The target is human CEMIP (UniProt Q8WUJ3).

Target segment: NDFAYIEVDGKKYPSSEDGIQVVVIDGNQGRVVSHTSFRNSILQGIPWQLFNYVATIPDNSIVLMASKGRYVSRGPWTRVLEKLGADRGLKLKEQMAFVGFKGSFRPIWVTLDTEDHKAKIFQVVPIPVVKKKKL

Starting nanobody, numbered sequentially along the chain: QVQLVESGGGLVQPGGSLRLSCAASGFTFSDHDMIWVRQAPGKGPEWIAAIWDSGNTQRDDSTKGRFTISRDNAKNTLYLQMTSLKPEDTALYYCARAWSEKSWHDVRGPGTQVTVSS

Computed backbone of the complex, before any changes:
């Protein structure tokens, strides 16, 4: 539960700080185009860095998110999950893993797992082979 | 072309109430998530409330439920109802669109001053 990483096609993207890590994959080619972390202090305050980052993600992008450590789920940053396809009004527990999509529709493979101790998703997305794993 | 203009601020005694308004133009207001932010002198900006395009809201816990955000899509107007005002609420209050590739300084109005003082 203090471990967090995202794995895409065998490559791991670990987080060094408590918070949320984000990996963006181009939905046309299946290539990782960015990996960014947002520490808890950013997520609990005004999340302009996160909002700006998500706003710049191109349409047709796969967006992977994974939590590390404990966080407060009440801030507006959680709206990011809804904008990337999560169900509205969902209450986050202490940990989360998320496979989302930036675009005008919600693919069937959009998935959120939220648990008190560990959250984990393994997913094959229908583009060039892309696999995600979070512990 | 996008324009946000806040109003309704002023001087109020502790325990008082104010209703701030934000008039929007230059975009389809009902399609956008909106947020109120305040900035006290010498401090960074502080999120206080957000309202989504659905009408659902979130508030920062620091206001202890004293502030209520709302919107009137027919009038392209965002509101902040403030009650039980305290001196620490003294700040310049801005409305903004929640999502932008630009900094919050580029996506907000000029602000309306709220001063809580005896």
């Amino acid at each position: 539960n203090d471990f967090a990483y995202i794995e895409v096609d065998g490559k791991k993207y670990p987080s060094s700080e408590d918070g949320i890590q984000v990996v963006v994959i181009d939905g046309n080619q299946g290539r990782v185009v960015s990996h960014t972390s947002f520490r808890n202090s950013i997520l609990q305050g005004i999340p302009w860095q996160l909002f700006n980052y998500v706003a710049t993600i191109p349409d047709n992008s796969i967006v992977l998110m994974a939590s590390k450590g404990r966080y407060v789920s009440r801030g507006p940053w959680t709206r990011v999950l809804e904008k990337l396809g999560a169900d509205r009004g969902l209450k986050l527990k202490e940990q989360m893993a998320f496979v989302g999509f930036k675009g005008s529709f919600r693919p069937i493979w959009v998935t959120l797992d939220t648990e008190d101790h560990k959250a984990k998703i393994f997913q094959v997305v229908p583009i060039p082979v892309v696999k995600k794993k979070k512990l | 072309q996008v324009q946000l203009v806040e109003s309704g601020g002023g001087l109020v005694q502790p325990g008082g109430s104010l209703r701030l308004s934000c008039a929007a133009s230059g975009f389809t207001f009902s399609d956008h998530d909106m947020i109120w932010v305040r900035q006290a002198p010498g401090k960074g900006p502080e999120w206080i409330a957000a309202i989504w395009d659905s009408g659902n809201t979130q508030r920062d816990d620091s206001t202890k439920g004293r502030f209520t955000i709302s919107r009137d899509n027919a009038k392209n107007t965002l509101y902040l109802q403030m009650t039980s005002l305290k001196p620490e609420d003294t700040a310049l209050y801005y409305c903004a669109r929640a999502w932008s590739e630009k900094s919050w300084h580029d996506v907000r109005g000029p602000g309306t001053q709220v001063t809580v003082s005896s």

All structures and binding changes here are computed predictions, not measurements.

Round 1 tries D53E/Q58V/A98W, under which the predicted interface is probably weaker than that of the starting design. Before the swaps, binder Asp53 in CDR2 forms salt bridges with target Arg79 and Arg88, and binder Gln58 hydrogen-bonds to the backbone of target Gly75. Binder Ala98 in CDR3 only grazes target Trp48 and Phe51. The variant cannot be placed reliably on the target, so its contacts are unknown. Tryptophan may be too bulky at position 98, but either CDR2 swap could also matter. The starting design stays.

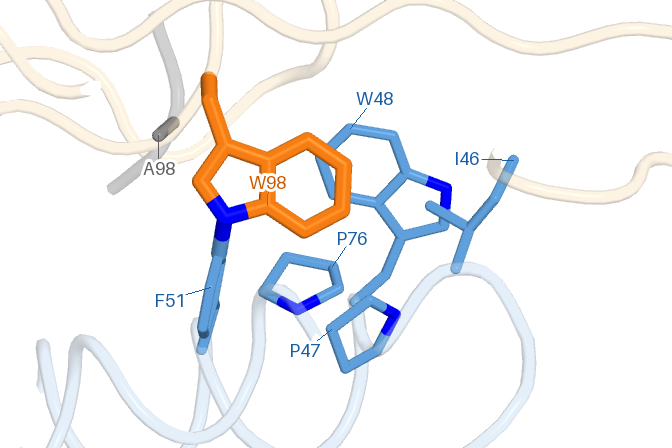
A98W, with the old side chain in gray, the new one in orange, and target Ile46, Trp48, Phe51 and Pro76 among the residues in blue. Dashes in these pictures mark polar contacts in a single prediction; a bond that most other predictions lack is treated as absent in the text.

In round 2, the model says W52Y/N56D/A98G strengthens the interface with the target. Binder Trp52 lies against target Pro76 and Arg79, and its replacement, tyrosine, keeps the Arg79 contact. Also in CDR2, Asn56 has no steady partner, whereas the negatively charged Asp56 forms a salt bridge with target Arg88. Binder Gly98 just brushes target Phe51.

The nanobody also shifts, bringing its Ile35, Ala96 and Trp99 against target Pro76, Ile46 and Ala55, respectively. Binder Asp33 loses its salt bridge to target Lys83, and binder Glu101 leaves target Ala55 and Thr56. The added charge pair and the smaller side chains may both help, though no swap can be credited alone. All three carry forward.

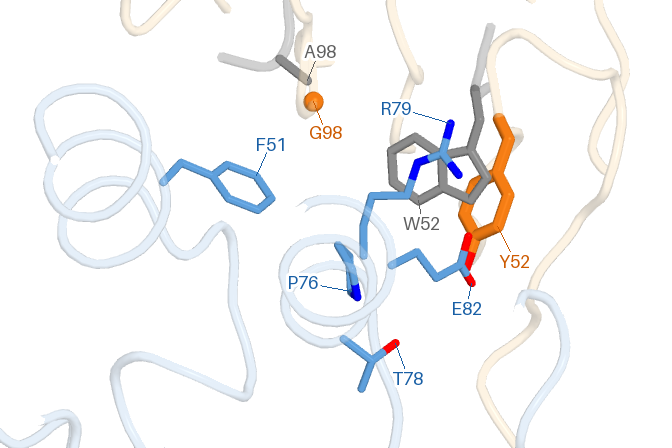
W52Y and A98G, shown with target Phe51, Pro76, Arg79 and Glu82.

For round 3, the model suggests that I35V/Y52W leaves affinity far lower than in the best design so far. Binder Ile35 in CDR1 rests on target Pro76, and binder Tyr52 on target Arg79. After the swaps there is no dependable bound arrangement. Valine is a carbon shorter and may not reach the proline, while tryptophan, though accommodated at the start, may fit the shifted interface poorly. Neither swap is kept.

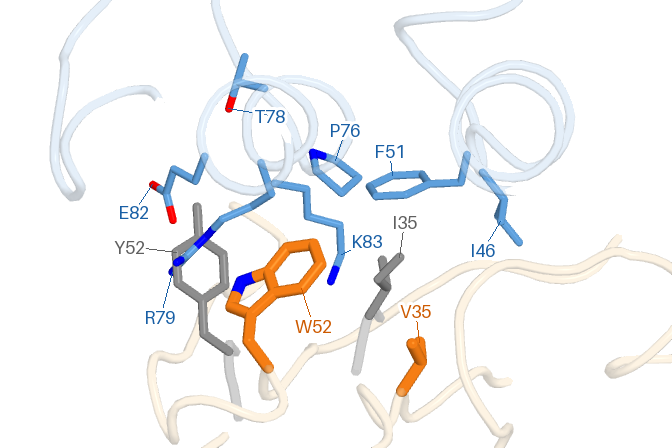
Y52W and I35V, shown with target Ile46, Phe51, Pro76, Arg79 and Glu82.

Applied to the best design so far in round 4, D33E/Q58D is predicted to disfavor binding strongly. Binder Asp33 in CDR1 lies against target Arg79 and pairs with its charge, while binder Gln58 touches target Gly75 and hydrogen-bonds to its backbone. The variant's placement is too uncertain to assign contacts. Glutamate keeps the charge at 33 but holds it farther out, and aspartate at 58 is shorter than glutamine and lacks its hydrogen-bond donor. Either could disturb the fit, and both are dropped.

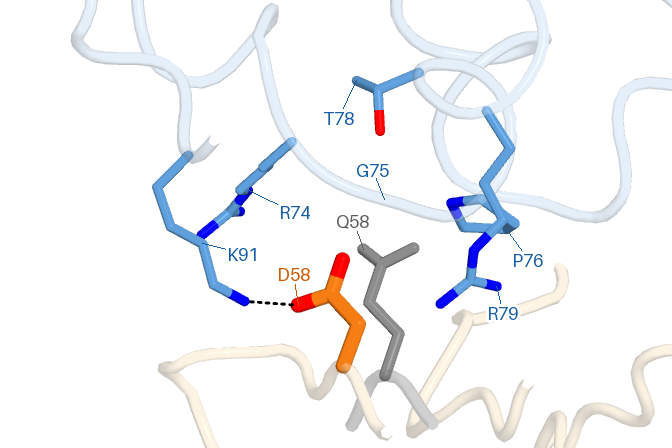
Q58D, shown with target Arg74, Gly75, Pro76 and Arg79.

In round 5, Y52W/W99N is expected to make the nanobody bind far worse. Binder Trp99 in CDR3 spreads across target Phe51, Val54, Ala55, Arg79 and Lys83, all in helices, and binder Tyr52 also leans on Arg79. No reliable complex emerges with the swaps. Small, polar asparagine is unlikely to cover the surface that an indole ring does, although its effect cannot be separated from that of Y52W. The round 2 design stays.

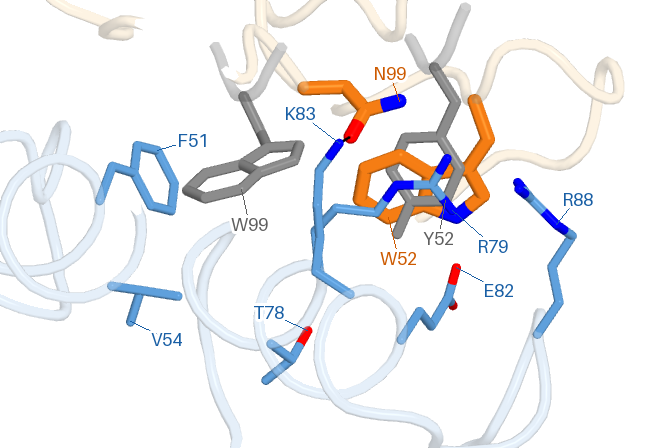
W99N and Y52W, shown with target Phe51, Val54, Arg79, Lys83 and Arg88.

Round 6 is Y52W/W99Q, and its computed effect is highly unfavorable for binding. The broad contact of binder Trp99 with the target helices again gives way to an uncertain placement. Glutamine is longer than asparagine but still offers no flat, nonpolar face. This fits a need for a large ring at 99, yet Y52W is shared by rounds 3, 5 and 6 and could contribute to each loss. The pair is discarded.

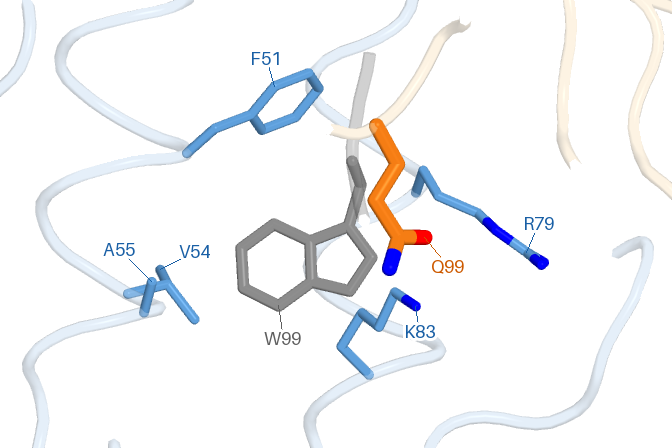
W99Q, shown with target Phe51, Val54, Ala55, Arg79 and Lys83.

Under Q58M/W104Y in round 7, the predicted interface becomes stronger. Binder Met58 stays against target Gly75 without the hydrogen bond that glutamine makes, so that bond appears dispensable here. In CDR3, binder Trp104 only skims target Trp48, Asn52 and Ala55, whereas Tyr104 settles against target Trp48, Phe51 and Asn52. The smaller ring may sit more easily on this largely aromatic patch, though methionine may share in the gain. Both swaps join the best design so far.

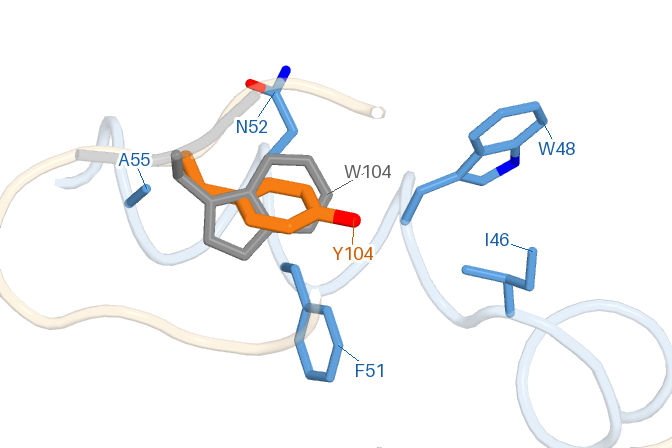
W104Y, shown with target Trp48, Phe51, Asn52 and Ala55.

In round 8, the model says G98D greatly weakens the interface. Binder Gly98 makes only glancing contact with target Phe51, and with aspartate there the nanobody finds no convincing position. This swap stands alone, so the loss belongs to position 98. A plausible reading is that it forces a charged group into a tight, nonpolar space, where shedding water is costly. Gly98 is retained.

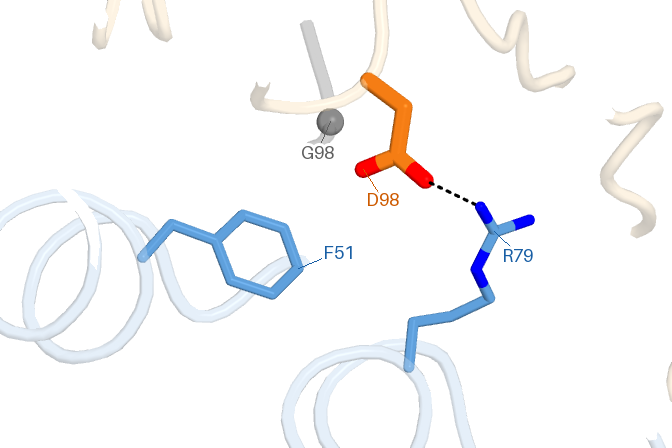
G98D, shown with target Phe51 and Arg79.

For round 9, the model suggests that M58A/Y104W leaves affinity far lower than before. The swaps replace the methionine lying against target Gly75 and the tyrosine seated on target Trp48, Phe51 and Asn52, and no trustworthy contacts can be read afterward. Alanine probably falls short of the target loop, and tryptophan at 104 touches the target only lightly in the round 2 design. Their separate effects are unresolved, and the round 7 design stays.

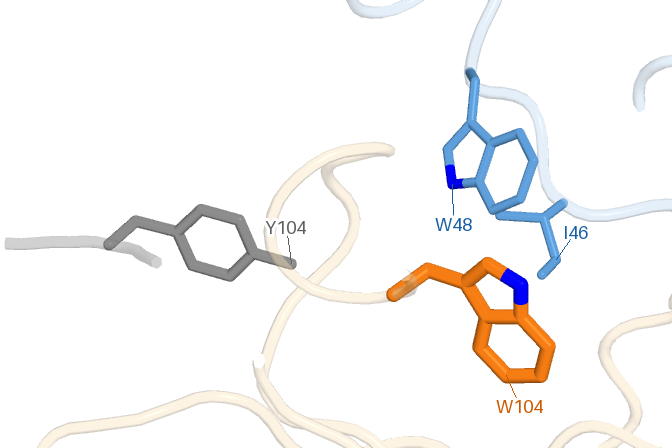
Y104W, with the old binder laid onto the new pose, shown with target Ile46 and Trp48.

Applied to the best design so far in round 10, A50F slightly disfavors binding in the prediction. Binder Ala50 in CDR2 scarcely reaches target Pro76, while phenylalanine makes full contact with it. The surrounding charges rearrange, however. Binder Asp53 trades its salt bridge with target Arg79 for one with Arg88, which also meets binder Tyr52 and loses its pairing with binder Asp56. Binder Arg59 gives up a backbone hydrogen bond with target Arg74 and comes near the like charge of target Lys91. These changes may outweigh the added packing, and the swap is not kept.

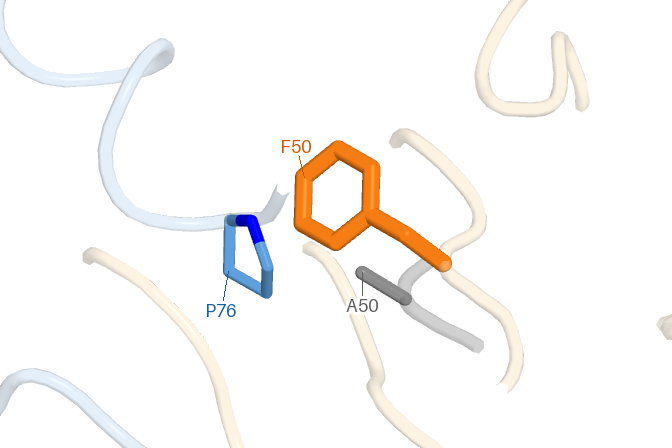
A50F, shown with target Pro76.

In round 11, A50Y is expected to make the nanobody bind far better. Where alanine only grazes target Pro76, binder Tyr50 lies against both Pro76 and Arg79. Binder Tyr52 gains contact with target Arg88, binder Tyr104 gains a backbone hydrogen bond with target Asn52, and binder Asp106 hydrogen-bonds to target Trp48. In exchange, binder Trp47 leaves target Gln44, and binder Asp33 loses its packing against target Arg79 while keeping the salt bridge.

Since phenylalanine does not help, a ring alone is not enough. Tyrosine's hydroxyl may suit the polar surroundings of the arginine, but it shows no hydrogen bond to the target, so the contacts only partly explain the gap. A50Y carries forward.

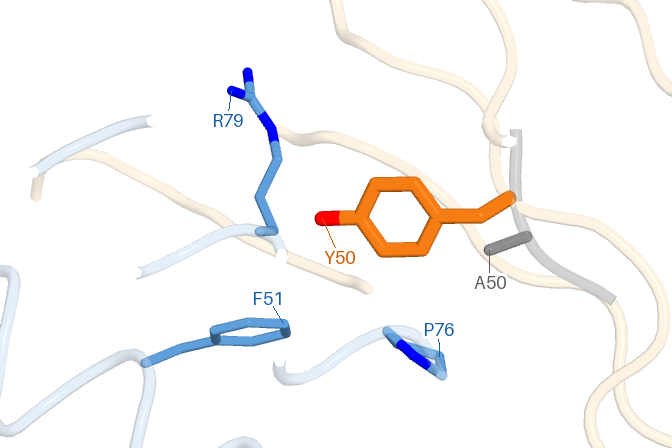
A50Y, shown with target Phe51, Pro76 and Arg79.

Round 12 is Y104N, and its computed effect is roughly neutral for binding. Binder Tyr104 rests on target Trp48, while asparagine rests on target Phe51 and Asn52, and both make the backbone hydrogen bond with Asn52. Binder Ile35 takes over from Ala96 against target Ile46, and binder Asp61 meets target Arg74. The preserved bond and the substitute packing may make up for the missing ring. With no clear gain, Tyr104 stays.

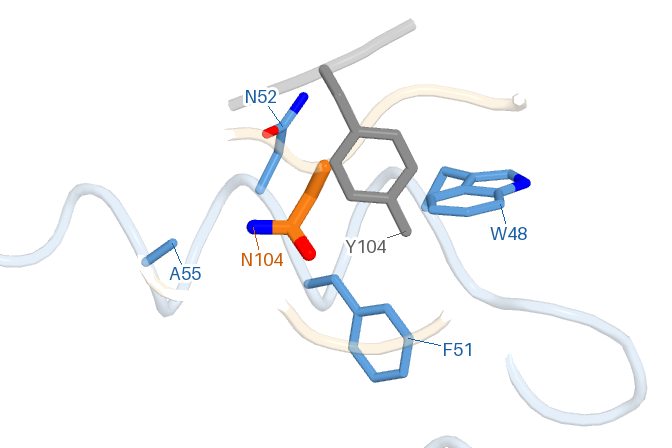
Y104N, shown with target Trp48, Phe51, Asn52 and Ala55.

Under D33W/E101D in round 13, the modelled interface becomes weaker. Binder Trp33 contacts target Phe51, Pro76 and Arg79, but cannot form the salt bridge that Asp33 makes with Arg79. In CDR3, binder Glu101 pairs with target Lys83, whereas the shorter aspartate has no steady partner. The nanobody shifts, and among other changes its Trp47 regains a backbone hydrogen bond with target Gln44 while its Trp99 slips off target Val54 and Ala55. The new packing apparently does not repay these losses, and both swaps are dropped.

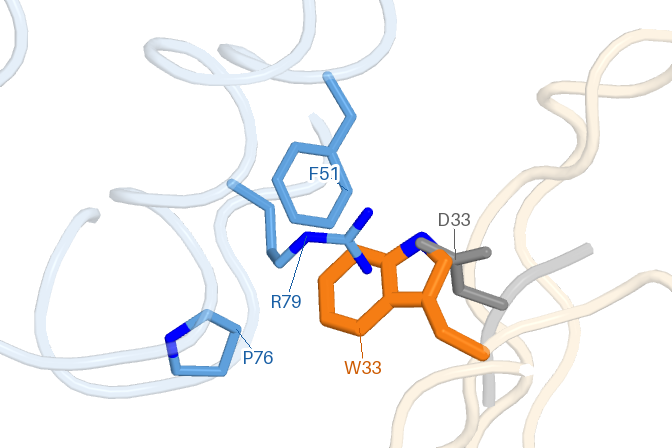
D33W, shown with target Phe51, Pro76 and Arg79.

In round 14, the model says Y52D sharply weakens the interface. Binder Tyr52 lies against target Arg79, Glu82 and Arg88 and hydrogen-bonds to Glu82. Aspartate forms salt bridges with both arginines, as does neighboring binder Asp53, but the Glu82 contact disappears. Binder Ala96 and Trp99 also lose target Ile46 and Val80, respectively, and binder Tyr104 loses its backbone bond with target Asn52. Extra charge pairs seem a poor substitute for the ring and its hydroxyl, so Tyr52 stays.

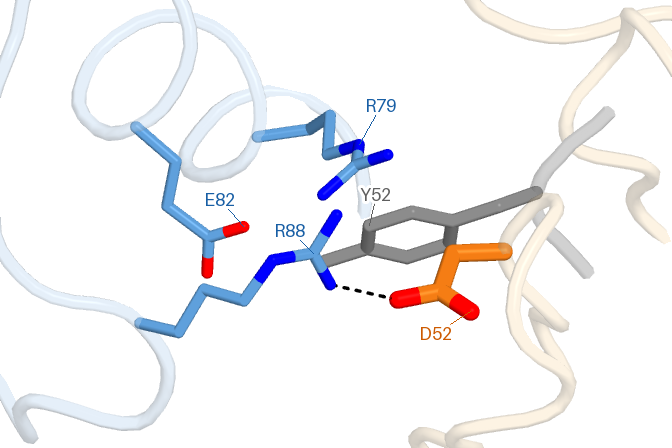
Y52D, shown with target Arg79, Glu82 and Arg88.

The best design overall comes from round 11 and carries A50Y/W52Y/N56D/Q58M/A98G/W104Y. It is predicted to bind far better than the start, with moderate confidence in the modelled interface.

Final nanobody: QVQLVESGGGLVQPGGSLRLSCAASGFTFSDHDMIWVRQAPGKGPEWIAYIYDSGDTMRDDSTKGRFTISRDNAKNTLYLQMTSLKPEDTALYYCARGWSEKSYHDVRGPGTQVTVSS

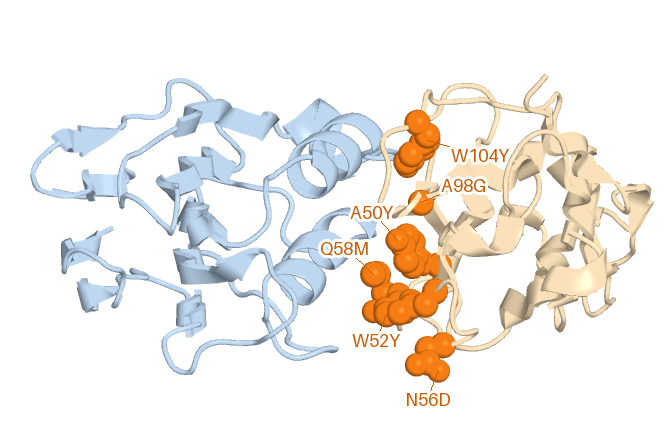
The whole final complex, with the target in pale blue, the binder in pale orange and the side chains that differ from the start as orange spheres.

Against this target, the predictions favor aromatic side chains on the helical surface around Pro76 and Arg79. The clearest cases are binder Tyr50, which outperforms alanine and phenylalanine, and Tyr52, which far outperforms aspartate. Binder Trp99 spans the helices bearing target Phe51 and Arg79 and looks worth keeping, though it is never changed alone.

Around these rings, the favored design sets acids against the target's basic residues: binder Asp33, Asp56, Asp60 and Glu101 pair with target Arg79, Arg88, Arg74 and Lys83, respectively. Nonpolar binder Ile35 and Trp47 cover target Pro76, and binder Val37 and Ala96 cover target Ile46. The predictions also favor a very small residue at binder position 98 and accept tyrosine or asparagine at 104, while the support for Met58 comes only from paired swaps.

They argue against aspartate at binder positions 52 and 98 and, mildly, phenylalanine at 50. Less certainly, because the swaps come in combination, they discourage tryptophan at 33, 52, 98 or 104, short side chains at 58, and polar amides in place of Trp99.